Client: The target is an Nlp family transcriptional regulator from Magnetovibrionaceae: MAKQKDTHWWDVKAALGKKGISLSEVALRHGVSTAAIAKIKRVPNARLQSAIAEVLGAAPQDIWPSRYYVSSGRPVRPSTWLRKNNRTMRRAHVKKSEAA

The starting nanobody, numbered sequentially along its chain, is: QVQLVESGGSLVQPGGSLRLSCAASGRTSSIKAMGWFRQAPGKEREFVAAISWSSGSTNYADSAKGRFTLSRDNTKNTVYLQMNSLKPDDTAVYYCAALTINILSDDEDLYDYWGQGTQVTVSS

Predicted complex (target, then binder):
Amino acid sequence: MAKQKDTHWWDVKAALGKKGISLSEVALRHGVSTAAIAKIKRVPNARLQSAIAEVLGAAPQDIWPSRYYVSSGRPVRPSTWLRKNNRTMRRAHVKKSEAA
Amino acid sequence: QVQLVESGGSLVQPGGSLRLSCAASGRTSSIKAMGWFRQAPGKEREFVAAISWSSGSTNYADSAKGRFTLSRDNTKNTVYLQMNSLKPDDTAVYYCAALTINILSDDEDLYDYWGQGTQVTVSS
């Protein structure tokens, strides 16, 4: 199965913009600060990812496939996801190993 | 600046199969995903399926799952909707649509380009 890339955060914001809905508006609907929802760019948050996906008429697994297990569709824990990405970025800093 | 042309709509019997095609032309490099919607007389247009141009990932409406298969041929800028086990409820005008962002949305408001539609009729 070919590995899917996450939708770029700019494209997520552009899609929200096409619907005339801001991140602030999504944040308000869900009782969180705009800063909290903007963190999704860097840090998984399954609840807020689902909130954005619902607005966009898509499954969150289709927008951020790296943040969900393929077999179950369940979210990868934020700590696990961050460790994988941080370790990859830090270990690839000089060598021609995995690019993230 | 993108033109979408659907083809393949026809009259078929219940239980039959039909393959719809949608060819894109013009500034096709802007296309990131393509989808199909349908509208029966007197009803709202509804999502059928969408496919990512780069990855081939798909999103299907519940009514399409297990019966319809969406595929793409990047060399021809064309998507195909294979429809099997057709039912009278599938009778509709089928519209091809394209997105300039790579989100497989069921919301027609996100789609930037639309075809003129092709009629599918499933006779009882």
């Amino acid at each position: 199965m070919a590995k899917q890339k996450d939708t770029h955060w700019w494209d997520v914001k552009a899609a929200l913009g096409k619907k005339g809905i801001s991140l602030s508006e999504v944040a308000l609907r869900h009782g969180v600060s705009t800063a909290a929802i903007a963190k999704i760019k860097r840090v998984p948050n399954a609840r807020l990812q689902s909130a954005i996906a619902e607005v966009l008429g898509a499954a969150p697994q289709d927008i951020w496939p790296s943040r969900y297990y393929v077999s179950s569709g369940r979210p990868v824990r934020p700590s696990t996801w961050l460790r994988k990405n941080n370790r990859t970025m830090r270990r690839a800093h000089v060598k021609k190993s995995e690019a993230a | 600046q993108v033109q979408l042309v659907e083809s393949g709509g026809s009259l078929v019997q219940p239980g039959g199969s039909l393959r719809l095609s949608c060819a894109a032309s013009g500034r096709t490099s802007s296309i990131k995903a393509m989808g199909w919607f349908r509208q029966a007389p007197g009803k709202e247009r509804e999502f059928v399926a969408a496919i990512s141009w780069s990855s081939g990932s798909t999103n299907y409406a519940d009514s399409a799952k297990g019966r319809f298969t969406l595929s793409r041929d990047n060399t021809k800028n064309t998507v195909y909707l294979q429809m099997n086990s057709l039912k009278p409820d599938d009778t509709a005008v089928y519209y091809c649509a394209a997105l300039t962002i790579n989100i497989l949305s069921d919301d027609e408001d996100l789609y930037d380009y639309w075809g003129q539609g092709t009629q599918v009729t499933v006779s009882s």

Consultant: All structures and changes in binding discussed here are computed, not measured.

Client: What do Ser55Asp and Ser105Leu together do to binding?

Consultant: Decline, and the predicted drop is large. Originally, Ser55 in CDR2 hydrogen-bonds to target Gln4, and Ser105 in CDR3 to the backbone of target Leu56. The mutations remove both hydroxyls, and no reliable binding pose emerges. The starting design remains the incumbent.

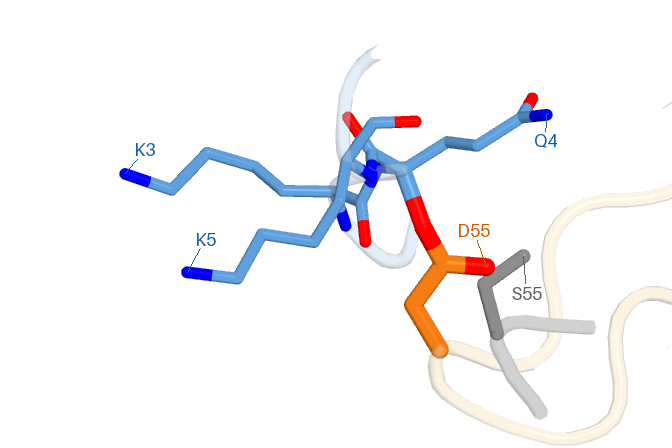
Ser55Asp near target Gln4, with the old side chain gray, the new one orange and target residues blue. Dashes in these pictures mark polar contacts in a single prediction; the text goes by what most predictions agree on, which may be fewer bonds.

Client: Suppose Ser105Thr and Asp109Glu were present. Would the nanobody bind more poorly?

Consultant: No, better, the model says, so both are kept. Threonine preserves the hydrogen bond to target Leu56. Asp109 has no consistent contact, whereas Glu109 forms a salt bridge with target Lys19, plausibly thanks to its longer reach.

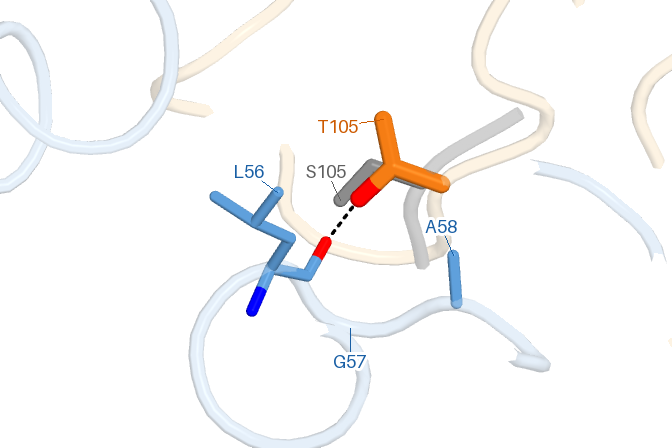
Ser105Thr beside target Leu56, Gly57 and Ala58.

Client: Will Ser57Thr and Ile101Leu let it engage the target more strongly?

Consultant: Yes, more strongly in the prediction, and both carry forward. Ser57 only grazes target Gln4 in the incumbent; Thr57 hydrogen-bonds and packs there. Residue 101 shifts from target Asp11 to Ala14, Ala15 and Lys18, a helical patch whose alanines suit a hydrophobic partner. Binder Thr105 also gains a hydrogen bond to the backbone of target Gly57.

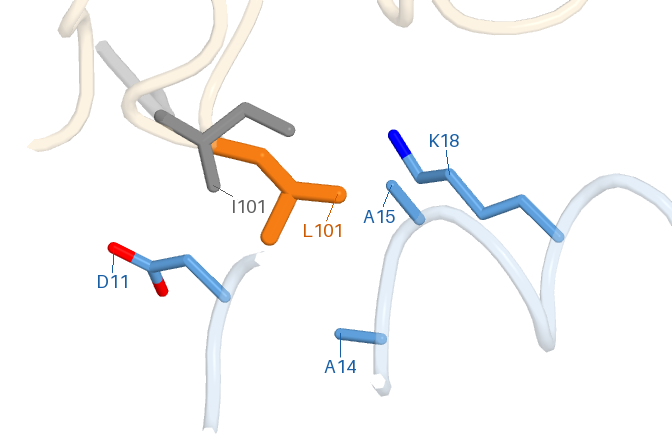
Ile101Leu among target Asp11, Ala14, Ala15 and Lys18.

Client: Are Asp106Glu and Leu110Ala likely to strengthen binding?

Consultant: No, they are predicted to weaken it greatly, leaving no dependable pose. Asp106 pairs backbones with target Gly57. Leu110 rests against target Ala15, Lys18, Lys19 and Leu56, a surface alanine is probably too small to cover, though either mutation could be responsible.

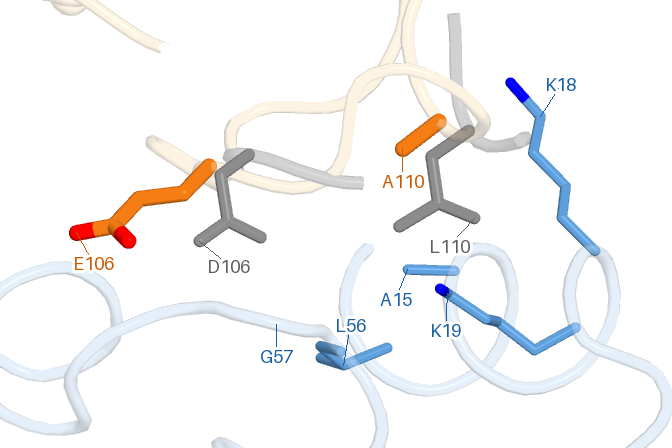
Leu110Ala and Asp106Glu with target Ala15, Lys18, Lys19, Leu56 and Gly57.

Client: Would Asn59Thr tighten or loosen the grip?

Consultant: Tighten it, by the prediction, making this the new incumbent. Either side chain at this CDR2 position just brushes target Asp62, and binder Glu109 loses some packing on target Lys19, so the contacts don't explain the gain.

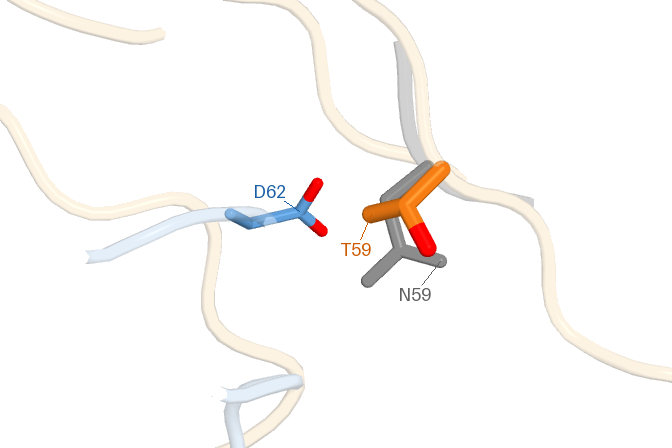
Asn59Thr near target Asp62.

Client: How would you sum up the effect of Ser55Leu with Ile103Tyr?

Consultant: A steep predicted decline, without a credible pose. Leucine cannot make Ser55's hydrogen bond to target Gln4, and tyrosine may be too bulky where Ile103 lies against target Thr7.

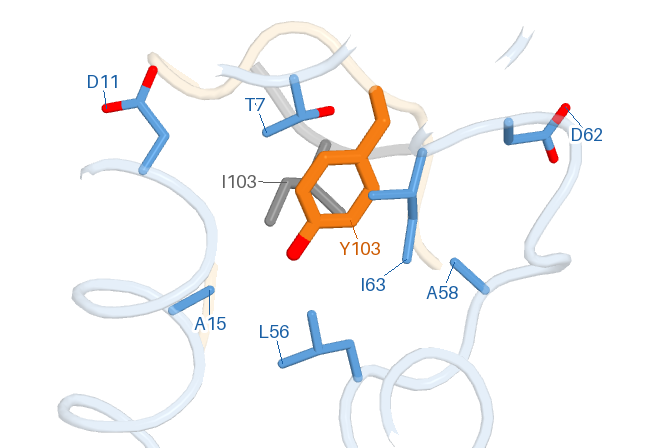
Ile103Tyr with surrounding target residues, including Thr7, Ala15 and Leu56.

Client: Suppose we have Leu101Ile and Thr105Ser. Is that a poorer binder?

Consultant: Yes, poorer as modelled. In the incumbent, Leu101 touches target Asp11, Ala14 and Ala15; isoleucine loses Ala15. Ser105 retains the hydrogen bond to target Leu56 but not the one to Gly57. Threonine's methyl may help orient its hydroxyl.

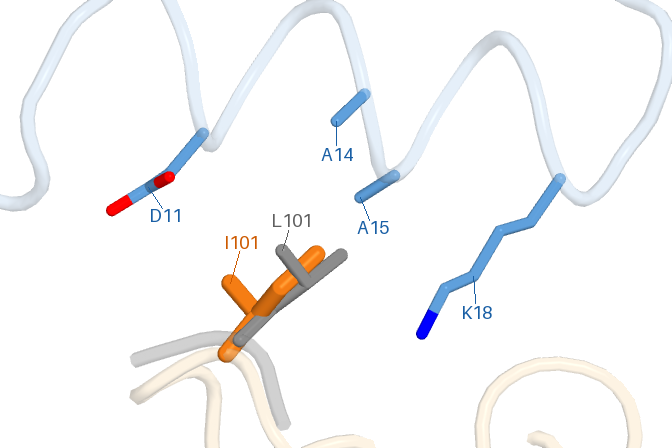
Leu101Ile beside target Asp11, Ala14 and Ala15.

Client: Will Leu101Phe with Thr105Ser give stronger engagement?

Consultant: No, the prediction is much weaker. Phe101 trades target Ala15 for Lys18, Ser105 again misses target Gly57, and binder Leu104 comes off target Asp62. Since the previous design also has Ser105, phenylalanine appears to fit worse than isoleucine.

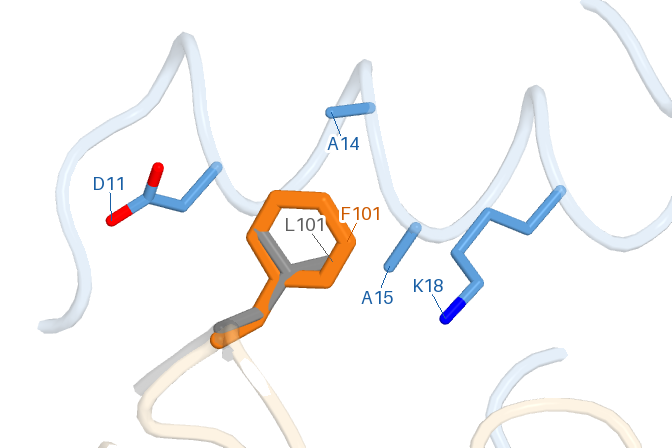
Leu101Phe beside target Ala14, Ala15 and Lys18.

Client: Are Ile103Val and Leu104Lys likely to help?

Consultant: No, computed binding falls sharply, and the pose becomes uncertain. Ile103 packs against target Thr7, and Leu104 against target Asp62. Valine offers less surface, and lysine, despite the nearby acid, may be a poor substitute for leucine's packing.

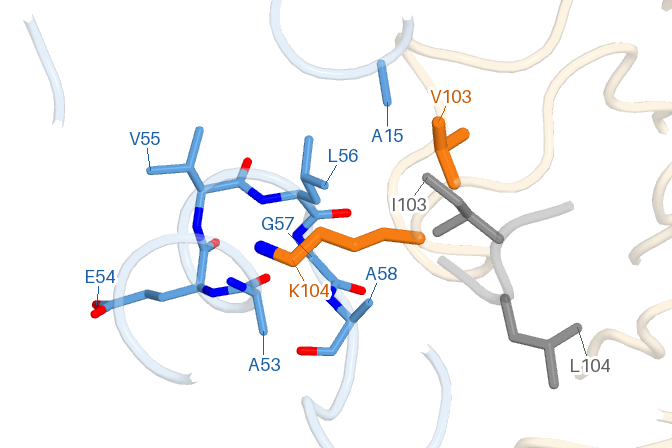
Ile103Val and Leu104Lys, overlaid on the earlier pose, near target Ala15, Val55 and Leu56.

Client: Would Leu101Ile with Glu109Asp tighten or loosen the hold?

Consultant: The model has it loosening. Ile101 loses target Ala14, and the shorter Asp109 scarcely reaches target Lys19, giving up the salt bridge.

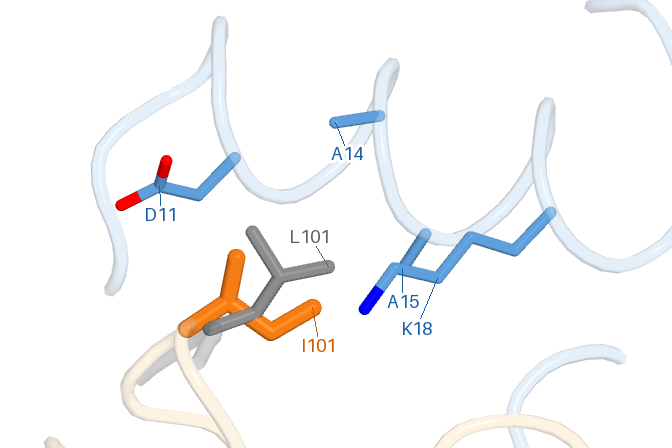
Leu101Ile facing target Asp11, Ala14 and Ala15.

Client: What is your short verdict on Ser54Pro with Thr105Tyr?

Consultant: A large predicted decline, with no trustworthy pose. Ser54 has no regular target contact, but proline could distort CDR2. Tyrosine would probably place its hydroxyl too far out to replace Thr105's bonds to the target backbone.

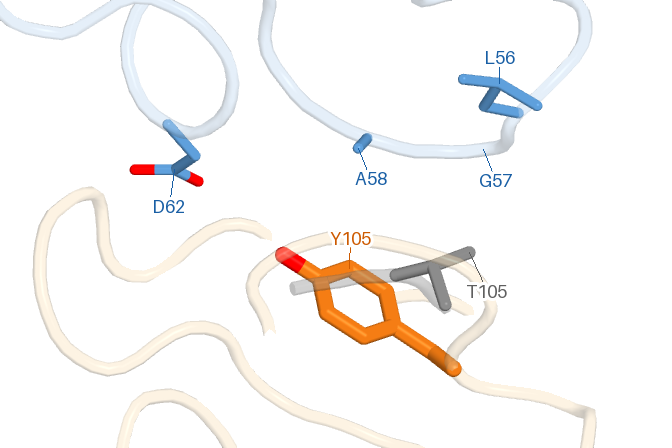
Thr105Tyr near target Leu56, Gly57 and Asp62.

Client: Suppose Leu99Gln and Asp112Tyr were introduced. Would binding suffer?

Consultant: Yes, badly, according to the model, which cannot settle on a pose. Leu99 hardly touches target Lys18, but Asp112 forms a salt bridge with it that uncharged tyrosine cannot.

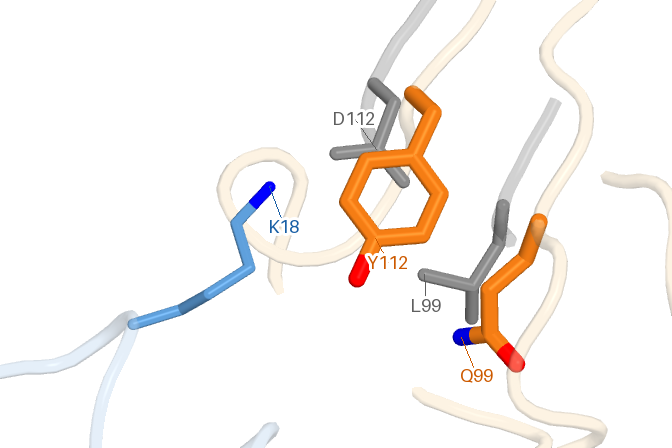
Asp112Tyr and Leu99Gln around target Lys18.

Client: Will Leu101Gln and Leu104Ile make it bind more strongly?

Consultant: No, far less strongly in the prediction, with no convincing pose. Glutamine puts a polar group where Leu101 meets the target's alanines, and isoleucine's different branching may disturb Leu104's fit against target Asp62.

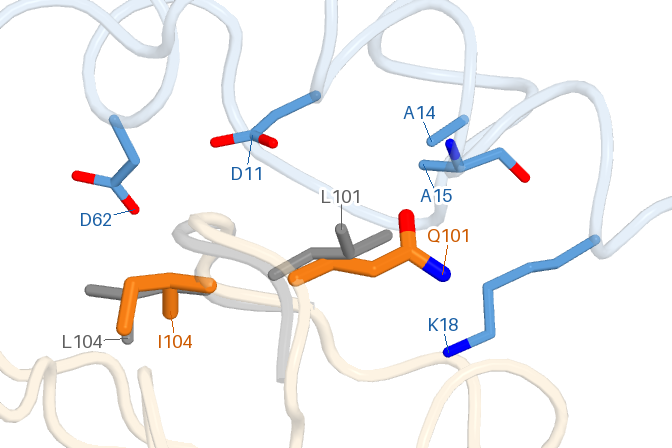
Leu101Gln and Leu104Ile, overlaid on the earlier pose, with target Ala14, Ala15 and Asp62.

Client: Is Leu101Val with Asp112Tyr likely to strengthen binding?

Consultant: No, a large loss is expected. The smaller Val101 keeps only target Asp11, losing both alanines, while Tyr112 merely skims target Lys18 in place of the salt bridge.

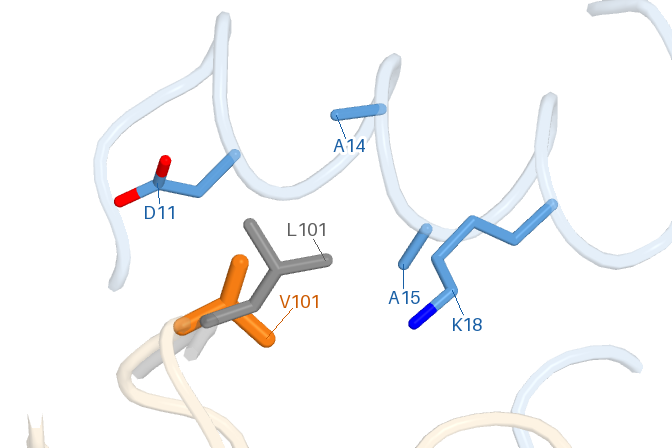
Leu101Val near target Asp11, Ala14 and Ala15.

Client: Would Ala33Ile and Asp106Asn tighten or loosen the grip?

Consultant: Tighten it, the model says, and both join the incumbent. Residue 33 in CDR1 has no lasting target contact either way, and Asn106 keeps the backbone pairing with target Gly57. Elsewhere, binder Asn102 gains a backbone hydrogen bond to target Asp11, and Ile103 gains packing on target Val12 and Ala15, although Ser55 loses its hydrogen bond to target Gln4. The benefit may be indirect, through CDR3 settling differently.

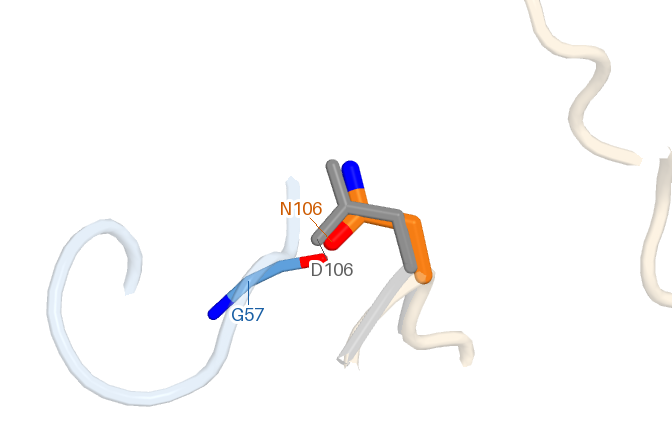
Asp106Asn beside target Gly57.

Client: What follows from Gly56Tyr with Leu101Tyr?

Consultant: Decline, as predicted. Binder residue 56 finds no stable contact before or after. Tyr101 keeps target Ala14 but loses Ala15, and binder Asn102 loses its bond to target Asp11, suggesting that the ring displaces the loop.

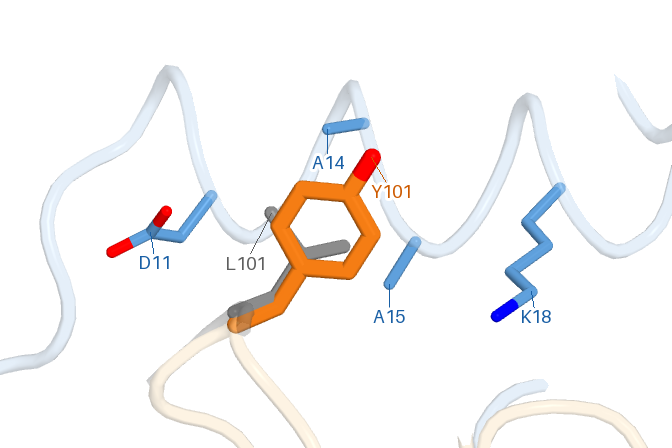
Leu101Tyr near target Asp11, Ala14 and Ala15.

Client: Suppose Ile103Asp and Thr105Leu were present. Would it be a poorer binder?

Consultant: Yes, far poorer by prediction, with its placement unresolved. Ile103 now nestles against target Val12, Ala15 and Leu56, a hydrophobic site that should disfavor a charge. Leucine also lacks Thr105's hydrogen-bonding hydroxyl.

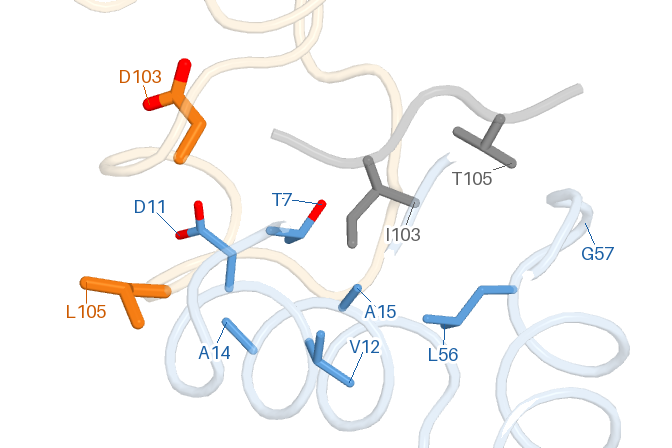
Ile103Asp and Thr105Leu, overlaid on the earlier pose, with target Val12, Ala15, Leu56 and Gly57.

Client: Will Thr105Pro and Leu110Tyr strengthen engagement?

Consultant: No, modelled binding is much weaker, and no firm pose appears. Proline cannot donate hydrogen bonds to the backbone of target Leu56 and Gly57, and tyrosine may crowd Leu110's site between target Ala15, Lys19 and Leu56.

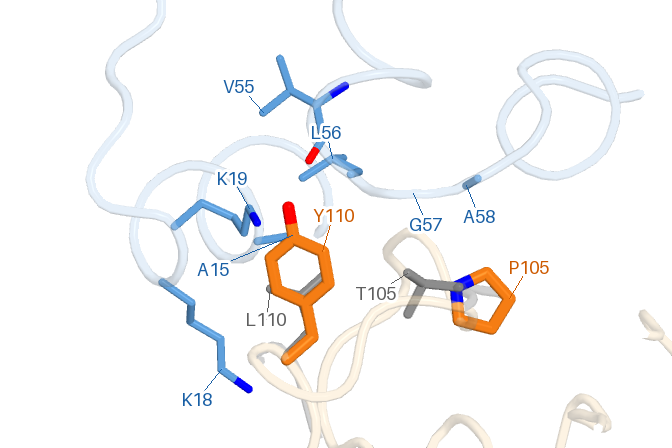
Leu110Tyr and Thr105Pro, overlaid on the earlier pose, with target Ala15, Lys19, Leu56 and Gly57.

Client: Are Ser54Arg and Thr57Asn likely to improve binding?

Consultant: No, the prediction is about neutral, so the incumbent stays. Arg54 loses serine's faint contact with target Ala2. Asn57 preserves the contacts with target Gln4 and adds a hydrogen bond to target Asp62, without evident net benefit.

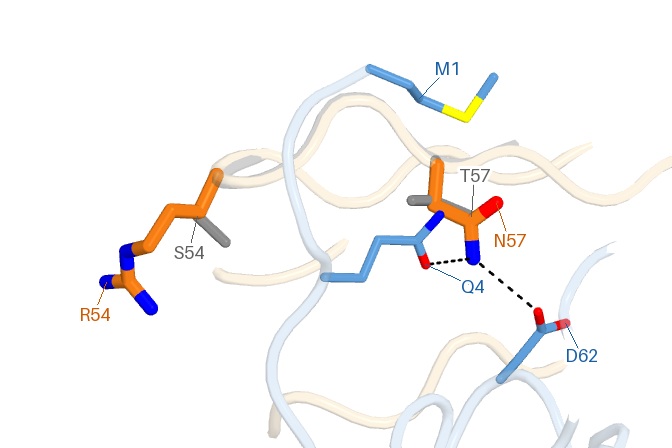
Thr57Asn and Ser54Arg with target Met1, Gln4 and Asp62.

Client: Which design comes out best overall?

Consultant: The one carrying Ala33Ile, Ser57Thr, Asn59Thr, Ile101Leu, Ser105Thr, Asp106Asn and Asp109Glu. It has a confidently modelled interface and is predicted to bind far better than the start: QVQLVESGGSLVQPGGSLRLSCAASGRTSSIKIMGWFRQAPGKEREFVAAISWSSGTTTYADSAKGRFTLSRDNTKNTVYLQMNSLKPDDTAVYYCAALTLNILTNDEELYDYWGQGTQVTVSS

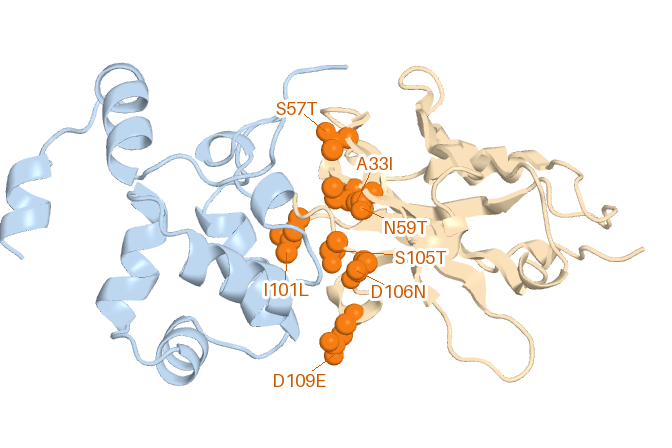
The final complex, with the target pale blue, the binder pale orange and side chains differing from the start as orange spheres.

Client: What does this target want from a binder?

Consultant: The predictions favor a CDR3 with medium-sized hydrophobic side chains: Leu101 on target Ala14 and Ala15, Ile103 on target Val12, Ala15 and Leu56, Leu104 against target Asp62, and Leu110 between target Ala15, Lys18, Lys19 and Leu56.

Around these, they favor Thr105 bonding to the backbone of target Leu56 and Gly57, with backbone hydrogen bonds from binder Asn102 and Asn106. Binder Asp107 and Glu109 pair with target Lys19, and Asp112 with target Lys18. In CDR2, small polar residues at 55 and 57 meet target Gln4. Ile33 and Thr59 belong to the best design without a clear contact role.

The predictions argue against aromatic, smaller or polar replacements at the hydrophobic positions, losing the small hydroxyl side chain at 105, shortening Glu109 and removing the charge at 112. Most mutations come in pairs, however, so these individual preferences remain inferences.